# Nanobody recognition of an ArnR1-like winged helix domain

The target is an ArnR1-like winged helix-turn-helix domain-containing protein, of which this sequence may represent one domain: MIFEDLIGLLKKKGFKDTLFVLTKQPNNKVDKHTFYNELNKFSYYNSFFRVKDDLIKKGLIEIENSNKIKYIKLTKKGLDVYNKLDEINNLVKT

The starting binder is a 123-residue nanobody, numbered sequentially along its chain: DVQLVESGGGLVQPGGSLRLSCVASGFTISDYEMGWVRQAPGKGLEWVSDINVKGLIYYADSVKGRFAISRDNAKNTLYLQMNRLKPEDTAVYYCARHSDFLDSSSEDGIDIAGQGTQVTVSS

The site spans target helices bearing Lys32, His33, Tyr36, Tyr45, Phe49, Arg50 and Lys52, and strands bearing Ile63, Lys70 and Ile72. The nanobody initially meets it with framework residues such as Leu45 and Trp47, with Glu33, and with its long third complementarity-determining region (CDR3). All structures here are modelled, and every binding outcome is a prediction drawn from them rather than a measurement. Each mutant is compared with its parent, the best design up to that point.

## The periphery and the end of CDR3

K54D/L56T/S105E/I110L, within the binding region of the nanobody, is predicted to favor binding. Binder Leu110 rests against target Tyr45, which isoleucine only grazed, and K54D removes a positive charge near target Lys68. Either could account for the gain, whereas binder Thr56 and Glu105 make no lasting contact. Although a backbone hydrogen bond and a salt bridge to target Arg50 are lost, this mutant becomes the parent.

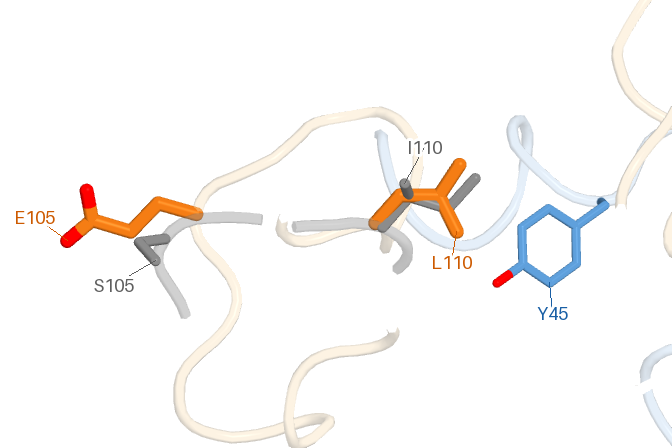
I110L and S105E are shown with target Tyr45, with old side chains in gray, new ones in orange and target residues in blue. Each close-up shows one of several predicted models, with close polar atoms joined by dashes; the text follows the consensus of the predictions, so the two can differ.

Per the model, S106R/E107L probably leaves recognition of the target intact. Binder Leu107 lies against target Arg50 and forms a backbone hydrogen bond with it, while binder Arg106, like the serine before it, only skims target Phe49. The added contacts bring no clear advantage, and the parent is kept.

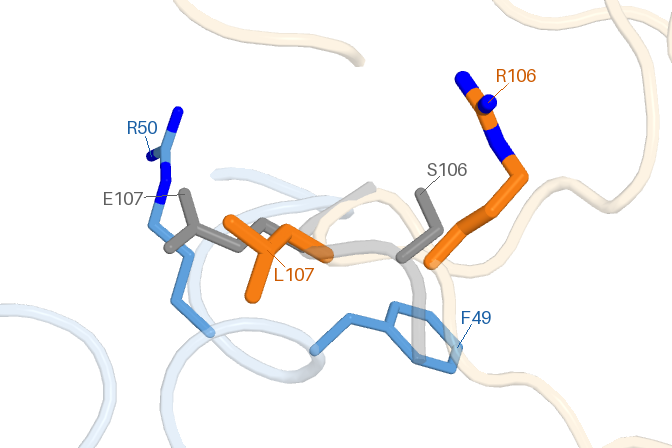
E107L and S106R are shown beside target Phe49 and Arg50.

With E107R/L110I, the binder is expected to grip the target about as well as before. Target Arg50 gains a backbone hydrogen bond from binder Arg107 and a salt bridge from binder Asp108, and isoleucine at binder position 110 now contacts target Tyr45 as leucine did. Position 107 thus appears tolerant, perhaps because bonding through the backbone demands no particular side chain. Neither mutation is retained.

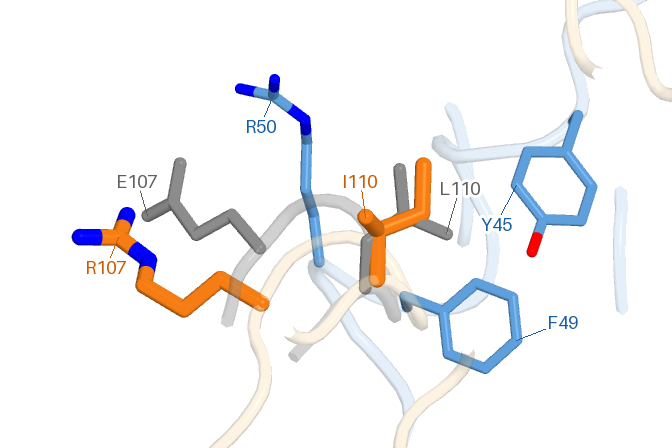
E107R and L110I are shown with target Tyr45, Phe49 and Arg50.

## Around target Lys32 and Tyr45

The E33L/D100E/S106I/L110F combination compromises predicted affinity. Binder Leu33 cannot form the salt bridge that glutamate made with target Lys32, and binder Glu100, despite keeping its charge, loses the bridge to target Lys70. Binder Phe110 leaves target Tyr45, and Ile106 finds no partner. The whole pose shifts, so the cost cannot be assigned to one mutation.

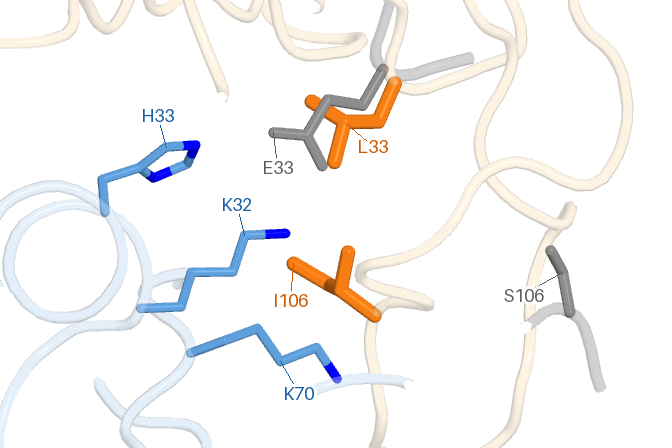
E33L and S106I are shown with target Lys32, His33 and Lys70.

Modelling E33Q/H98Y suggests much poorer binding. In the parent, binder Glu33 pairs with target Lys32, and binder His98 hydrogen-bonds to target Tyr45. The mutant cannot be placed reliably, so its contacts are unknown. Loss of charge at position 33 and added bulk at 98 are both plausible causes.

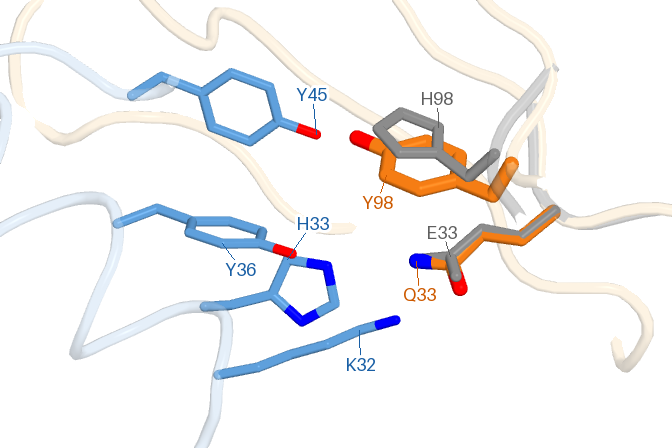
E33Q and H98Y are laid onto the parent's pose, beside target Lys32, His33, Tyr36 and Tyr45.

## The hydrophobic surface around target Phe49

The F101V/D108T change seems to do little to predicted binding. Binder Phe101 spreads across target Lys32, Tyr36, Phe48, Phe49, Ile63, Lys70 and Ile72, whereas valine retains only Phe49. Binder Thr108 stays as marginal as the aspartate was, and binder Tyr59 gains a backbone hydrogen bond with target Asn37. The contacts do not explain why losing so much packing costs so little. The parent stands.

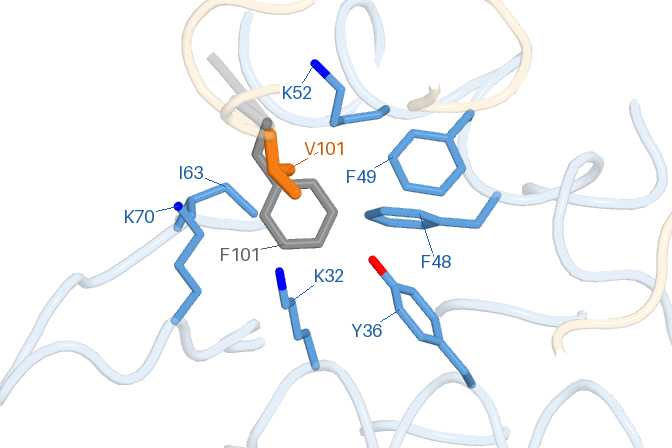
F101V is shown among target Lys32, Tyr36, Phe48, Phe49, Lys52, Ile63 and Lys70.

F101P/L102F/D108F/G109P, within CDR3, is predicted to disfavor binding. Binder Phe102 takes over target Lys32, Lys70 and Ile72 from the ring formerly at 101, both prolines meet target Phe49, and binder Phe108 has no stable partner. Since considerable packing survives, the penalty may arise from the constraints that proline places on the loop's backbone.

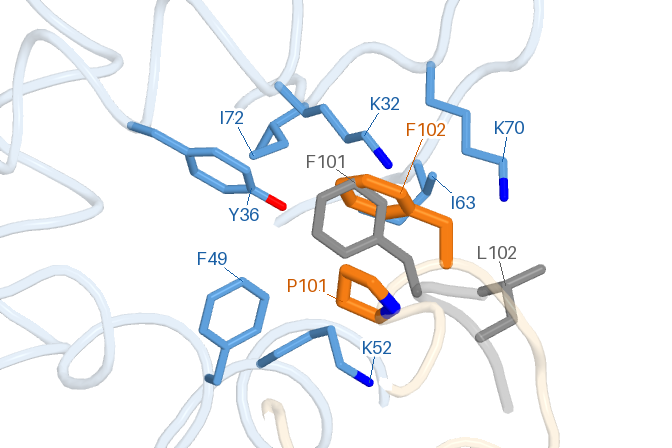
F101P and L102F are shown with target residues including Lys32, Phe49, Lys52, Ile63 and Ile72.

According to the model, Y58S/Y59H/G109N/L110V probably impairs recognition. Binder Ser58 keeps contact with target His33 and adds a hydrogen bond, while binder Val110 reaches both target Tyr45 and Phe49. Only faint contacts disappear, from binder position 59 to target Asn37 and from 109 to target Tyr45. These changes hardly explain the decline, although losing glycine's flexibility might.

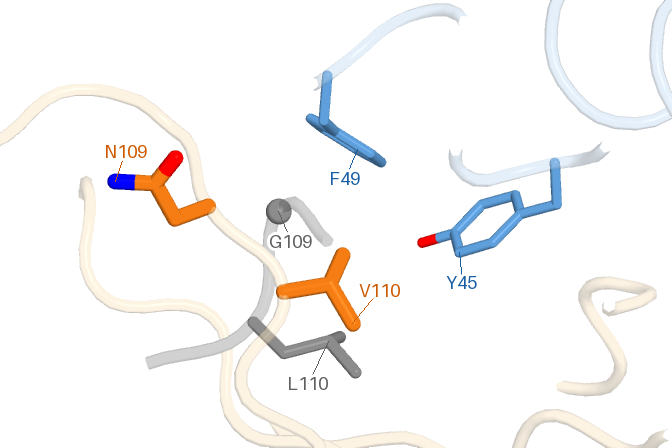
G109N and L110V are shown beside target Tyr45 and Phe49.

With E33L/Y58I/F101W/G109A, the binder is expected to grip the target far less well. No dependable pose emerges. The mutations remove the charge that paired with target Lys32, replace the ring lying on target His33, enlarge the already enclosed side chain at binder position 101 and restrict the backbone at 109. Any of these could contribute.

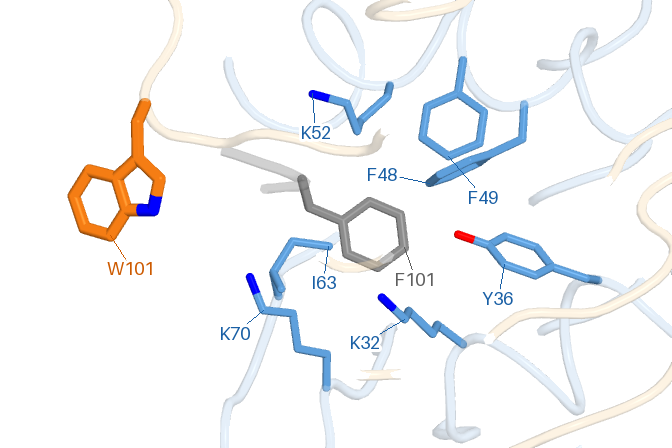
F101W is laid onto the parent's pose, among target residues including Lys32, Tyr36, Phe49 and Ile63.

## CDR3 and the basic residues of the site

The S104D/S106D mutations greatly boost predicted affinity. Neither aspartate makes a firm contact: binder Asp104 brushes target Lys52, and binder Asp106 brushes target Phe49. The added negative charge may complement this lysine- and arginine-rich surface at a distance, or favor a different loop conformation.

The surrounding contacts do rearrange. Binder Phe101 withdraws from target Lys32 and Tyr36, while binder Leu102 now lies against target Lys32, Phe49, Ile63, Lys70 and Ile72. Binder Asp100 exchanges its salt bridge to target Lys70 for a backbone hydrogen bond, and binder Leu45 gains packing against target Tyr45. This mutant becomes the parent.

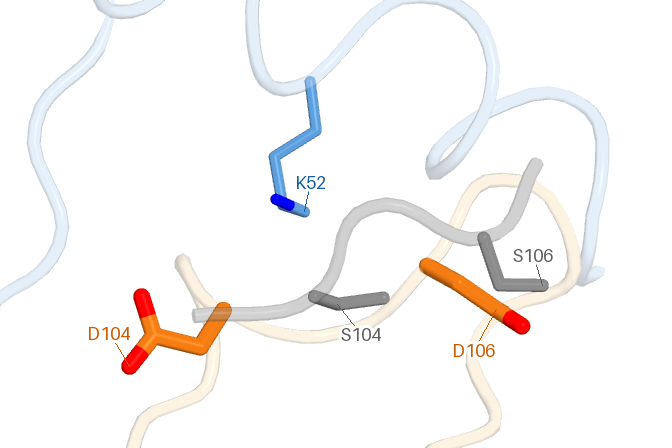
S104D and S106D are shown with target Lys52.

Evaluating D103E/D104K/D106Y/D108R in the model suggests poorer binding. Binder Glu103 loses the aspartate's backbone hydrogen bond to target Lys52 and its contact with target Ile63, while D108R abolishes a salt bridge to target Arg50. Binder Lys104 and Tyr106 offer little in return. The loop also becomes much less negative, so the result is consistent with a role for charge complementarity.

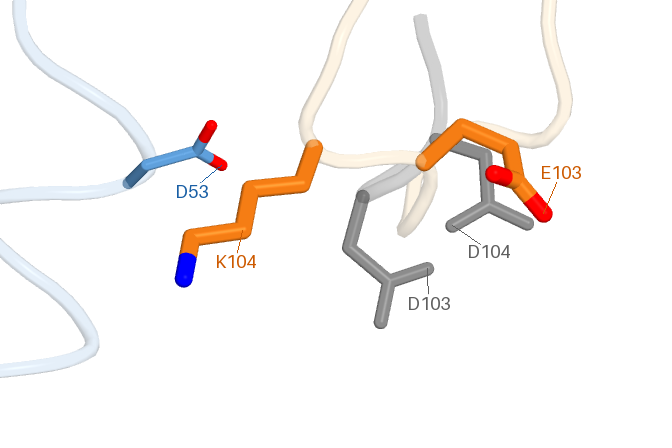
D103E and D104K are shown near target Asp53, with the parent laid onto the mutant's pose.

The D100W/D108F change seems to hurt predicted binding severely. Binder Trp100 only grazes target Lys70, where the aspartate had a backbone hydrogen bond. Binder Phe108 gives up the salt bridge to target Arg50 and settles against target Phe49, Lys52 and Ile63. The new aromatic packing apparently cannot replace what the two acidic residues supplied.

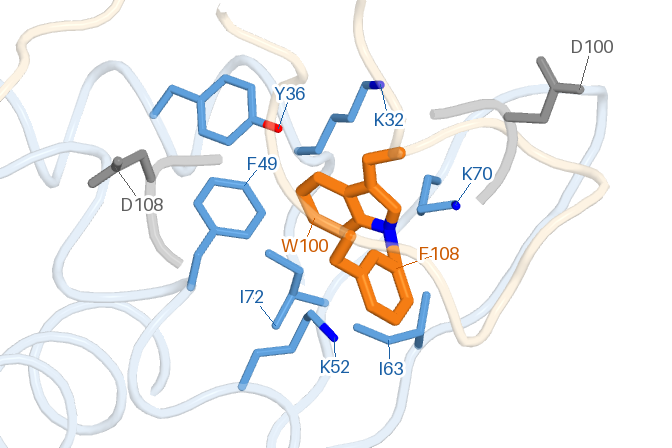
D108F and D100W are shown with target residues including Phe49, Lys52, Ile63 and Lys70, with the parent laid onto the mutant's pose.

## Where CDR3 meets the target strands

D50V/L102E, within the binding region, is computed to disfavor binding. Binder Val50 still touches target His33 but cannot make the aspartate's hydrogen bond. Binder Glu102 forms a salt bridge with target Lys70 at the expense of leucine's broad nonpolar contact. Negative charge may therefore be unhelpful where it displaces packing, though the two mutations are not separated.

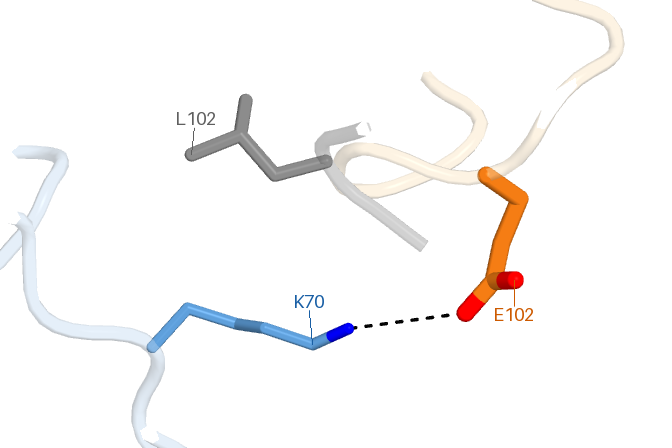
L102E is shown beside target Lys70, with the parent laid onto the mutant's pose.

Per the model, L102D/D108P probably impairs recognition to a large degree. Binder Asp102 keeps none of leucine's contacts, and binder Pro108 trades the bridge to target Arg50 for contact with target Phe49. Binder Asp103 and Glu105 also lose their backbone hydrogen bonds to target Lys52, suggesting that the disturbance spreads along the loop.

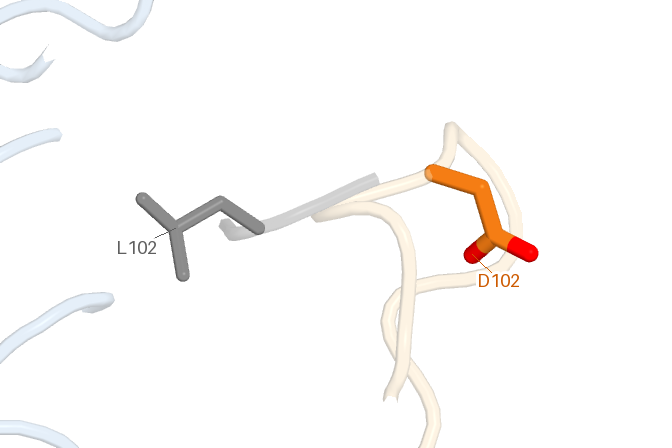
L102D is shown with the parent laid onto the mutant's pose and no target residue near enough to draw.

## The CDR3 backbone along target Lys52 and Tyr45

With E105D/G109P, the modelled binder grips the target far more weakly. In the parent, binder Glu105 lies on target Phe49 and has a backbone hydrogen bond to target Lys52; the shorter aspartate does neither. Binder Pro109 meets target Phe49 but loses glycine's backbone bond to target Tyr45. Because net charge is unchanged, side-chain reach or loop geometry is the likelier cause.

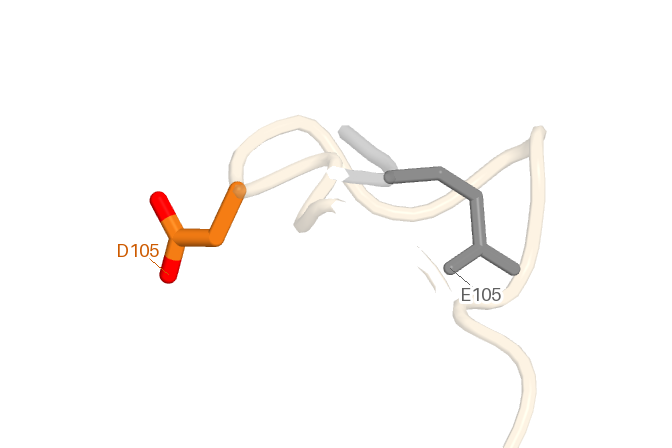
E105D is shown with the parent laid onto the mutant's pose and no target residue within drawing range.

The L102F/D104S/E105T/E107P combination sharply compromises predicted affinity. Binder Phe102 gains a backbone hydrogen bond to target Lys52 but retains only target Ile63 and Lys70 of leucine's packing partners. Binder Thr105 detaches, binder Pro107 loosens from target Arg50, and binder Ser104 remains peripheral. Backbone bonds involving binder Asp100 and Asp103 also vanish. Poorer fit and the removal of three acidic side chains may both contribute.

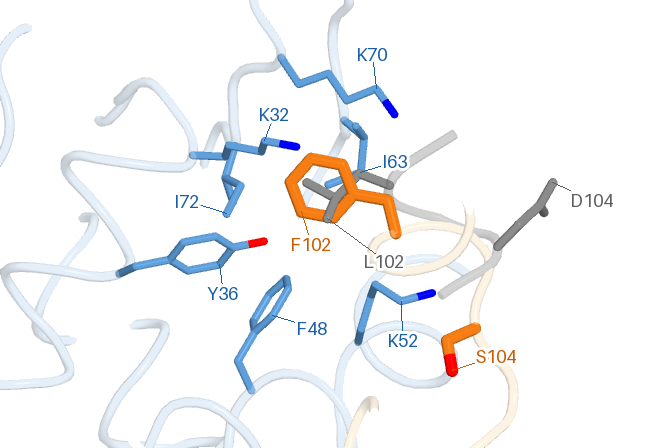
L102F and D104S are shown with target residues including Lys32, Lys52, Ile63, Lys70 and Ile72.

Modelling F101S/G109I suggests much poorer binding. Binder Phe101 only skims target Lys70 in this parent, so serine forfeits little direct contact. Binder Ile109 rests on target Phe49 but lacks glycine's backbone bond to target Tyr45. The pose shifts, drawing binder Leu102 off target Lys32 and Phe49 and bringing binder Asp108 to target Lys32 and Tyr36. A branched side chain at 109 may redirect the loop, although F101S could share responsibility.

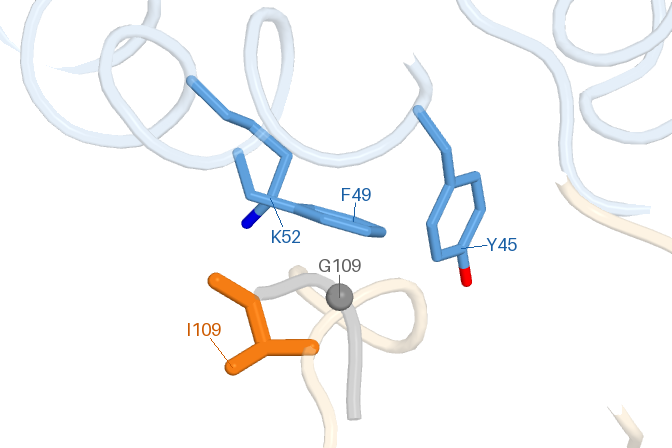
G109I is shown with target Tyr45, Phe49 and Lys52.

## The interface as a whole

The best design carries K54D/L56T/S104D/S105E/S106D/I110L and is predicted to bind far better than the starting nanobody, with a confidently modelled interface. Its sequence is: DVQLVESGGGLVQPGGSLRLSCVASGFTISDYEMGWVRQAPGKGLEWVSDINVDGTIYYADSVKGRFAISRDNAKNTLYLQMNRLKPEDTAVYYCARHSDFLDDEDEDGLDIAGQGTQVTVSS

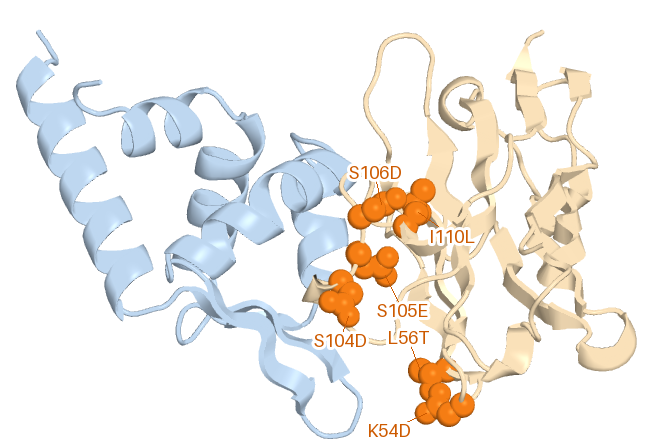
The final complex is shown with the target in pale blue, the binder in pale orange and side chains that differ from the start as orange spheres.

The predictions favor a binder that combines framework packing with an acidic CDR3. Because every mutant carries several mutations, preferences at individual positions remain inferences. Binder Val37, Leu45 and Trp47, which were never varied, provide a hydrophobic seat for target Tyr45. Beside them, the carboxylates of binder Glu33 and Asp50 engage target Lys32 and His33.

Within the binder's CDR3, the favored arrangement has leucine at 102 against target Phe49, Ile63 and Ile72, glutamate at 105 along target Phe49 and Lys52, aspartate at 108 opposite target Arg50, and glycine at 109 beside target Tyr45. Binder Asp100 and Asp103 take part in backbone hydrogen bonds, and the aspartate pair at 104 and 106 is strongly favored despite scant contact. Binder positions 101, 107 and 108 accept some substitutions, but this is seen only before that pair is added.

The predictions argue against neutralizing binder Glu33, replacing Leu102 with an acidic or aromatic residue, giving position 109 a side chain, introducing proline into CDR3, or exchanging the final loop's acids for basic or bulky groups. Above all, they favor negative charge around a preserved hydrophobic contact, on a loop free to hydrogen-bond with the target.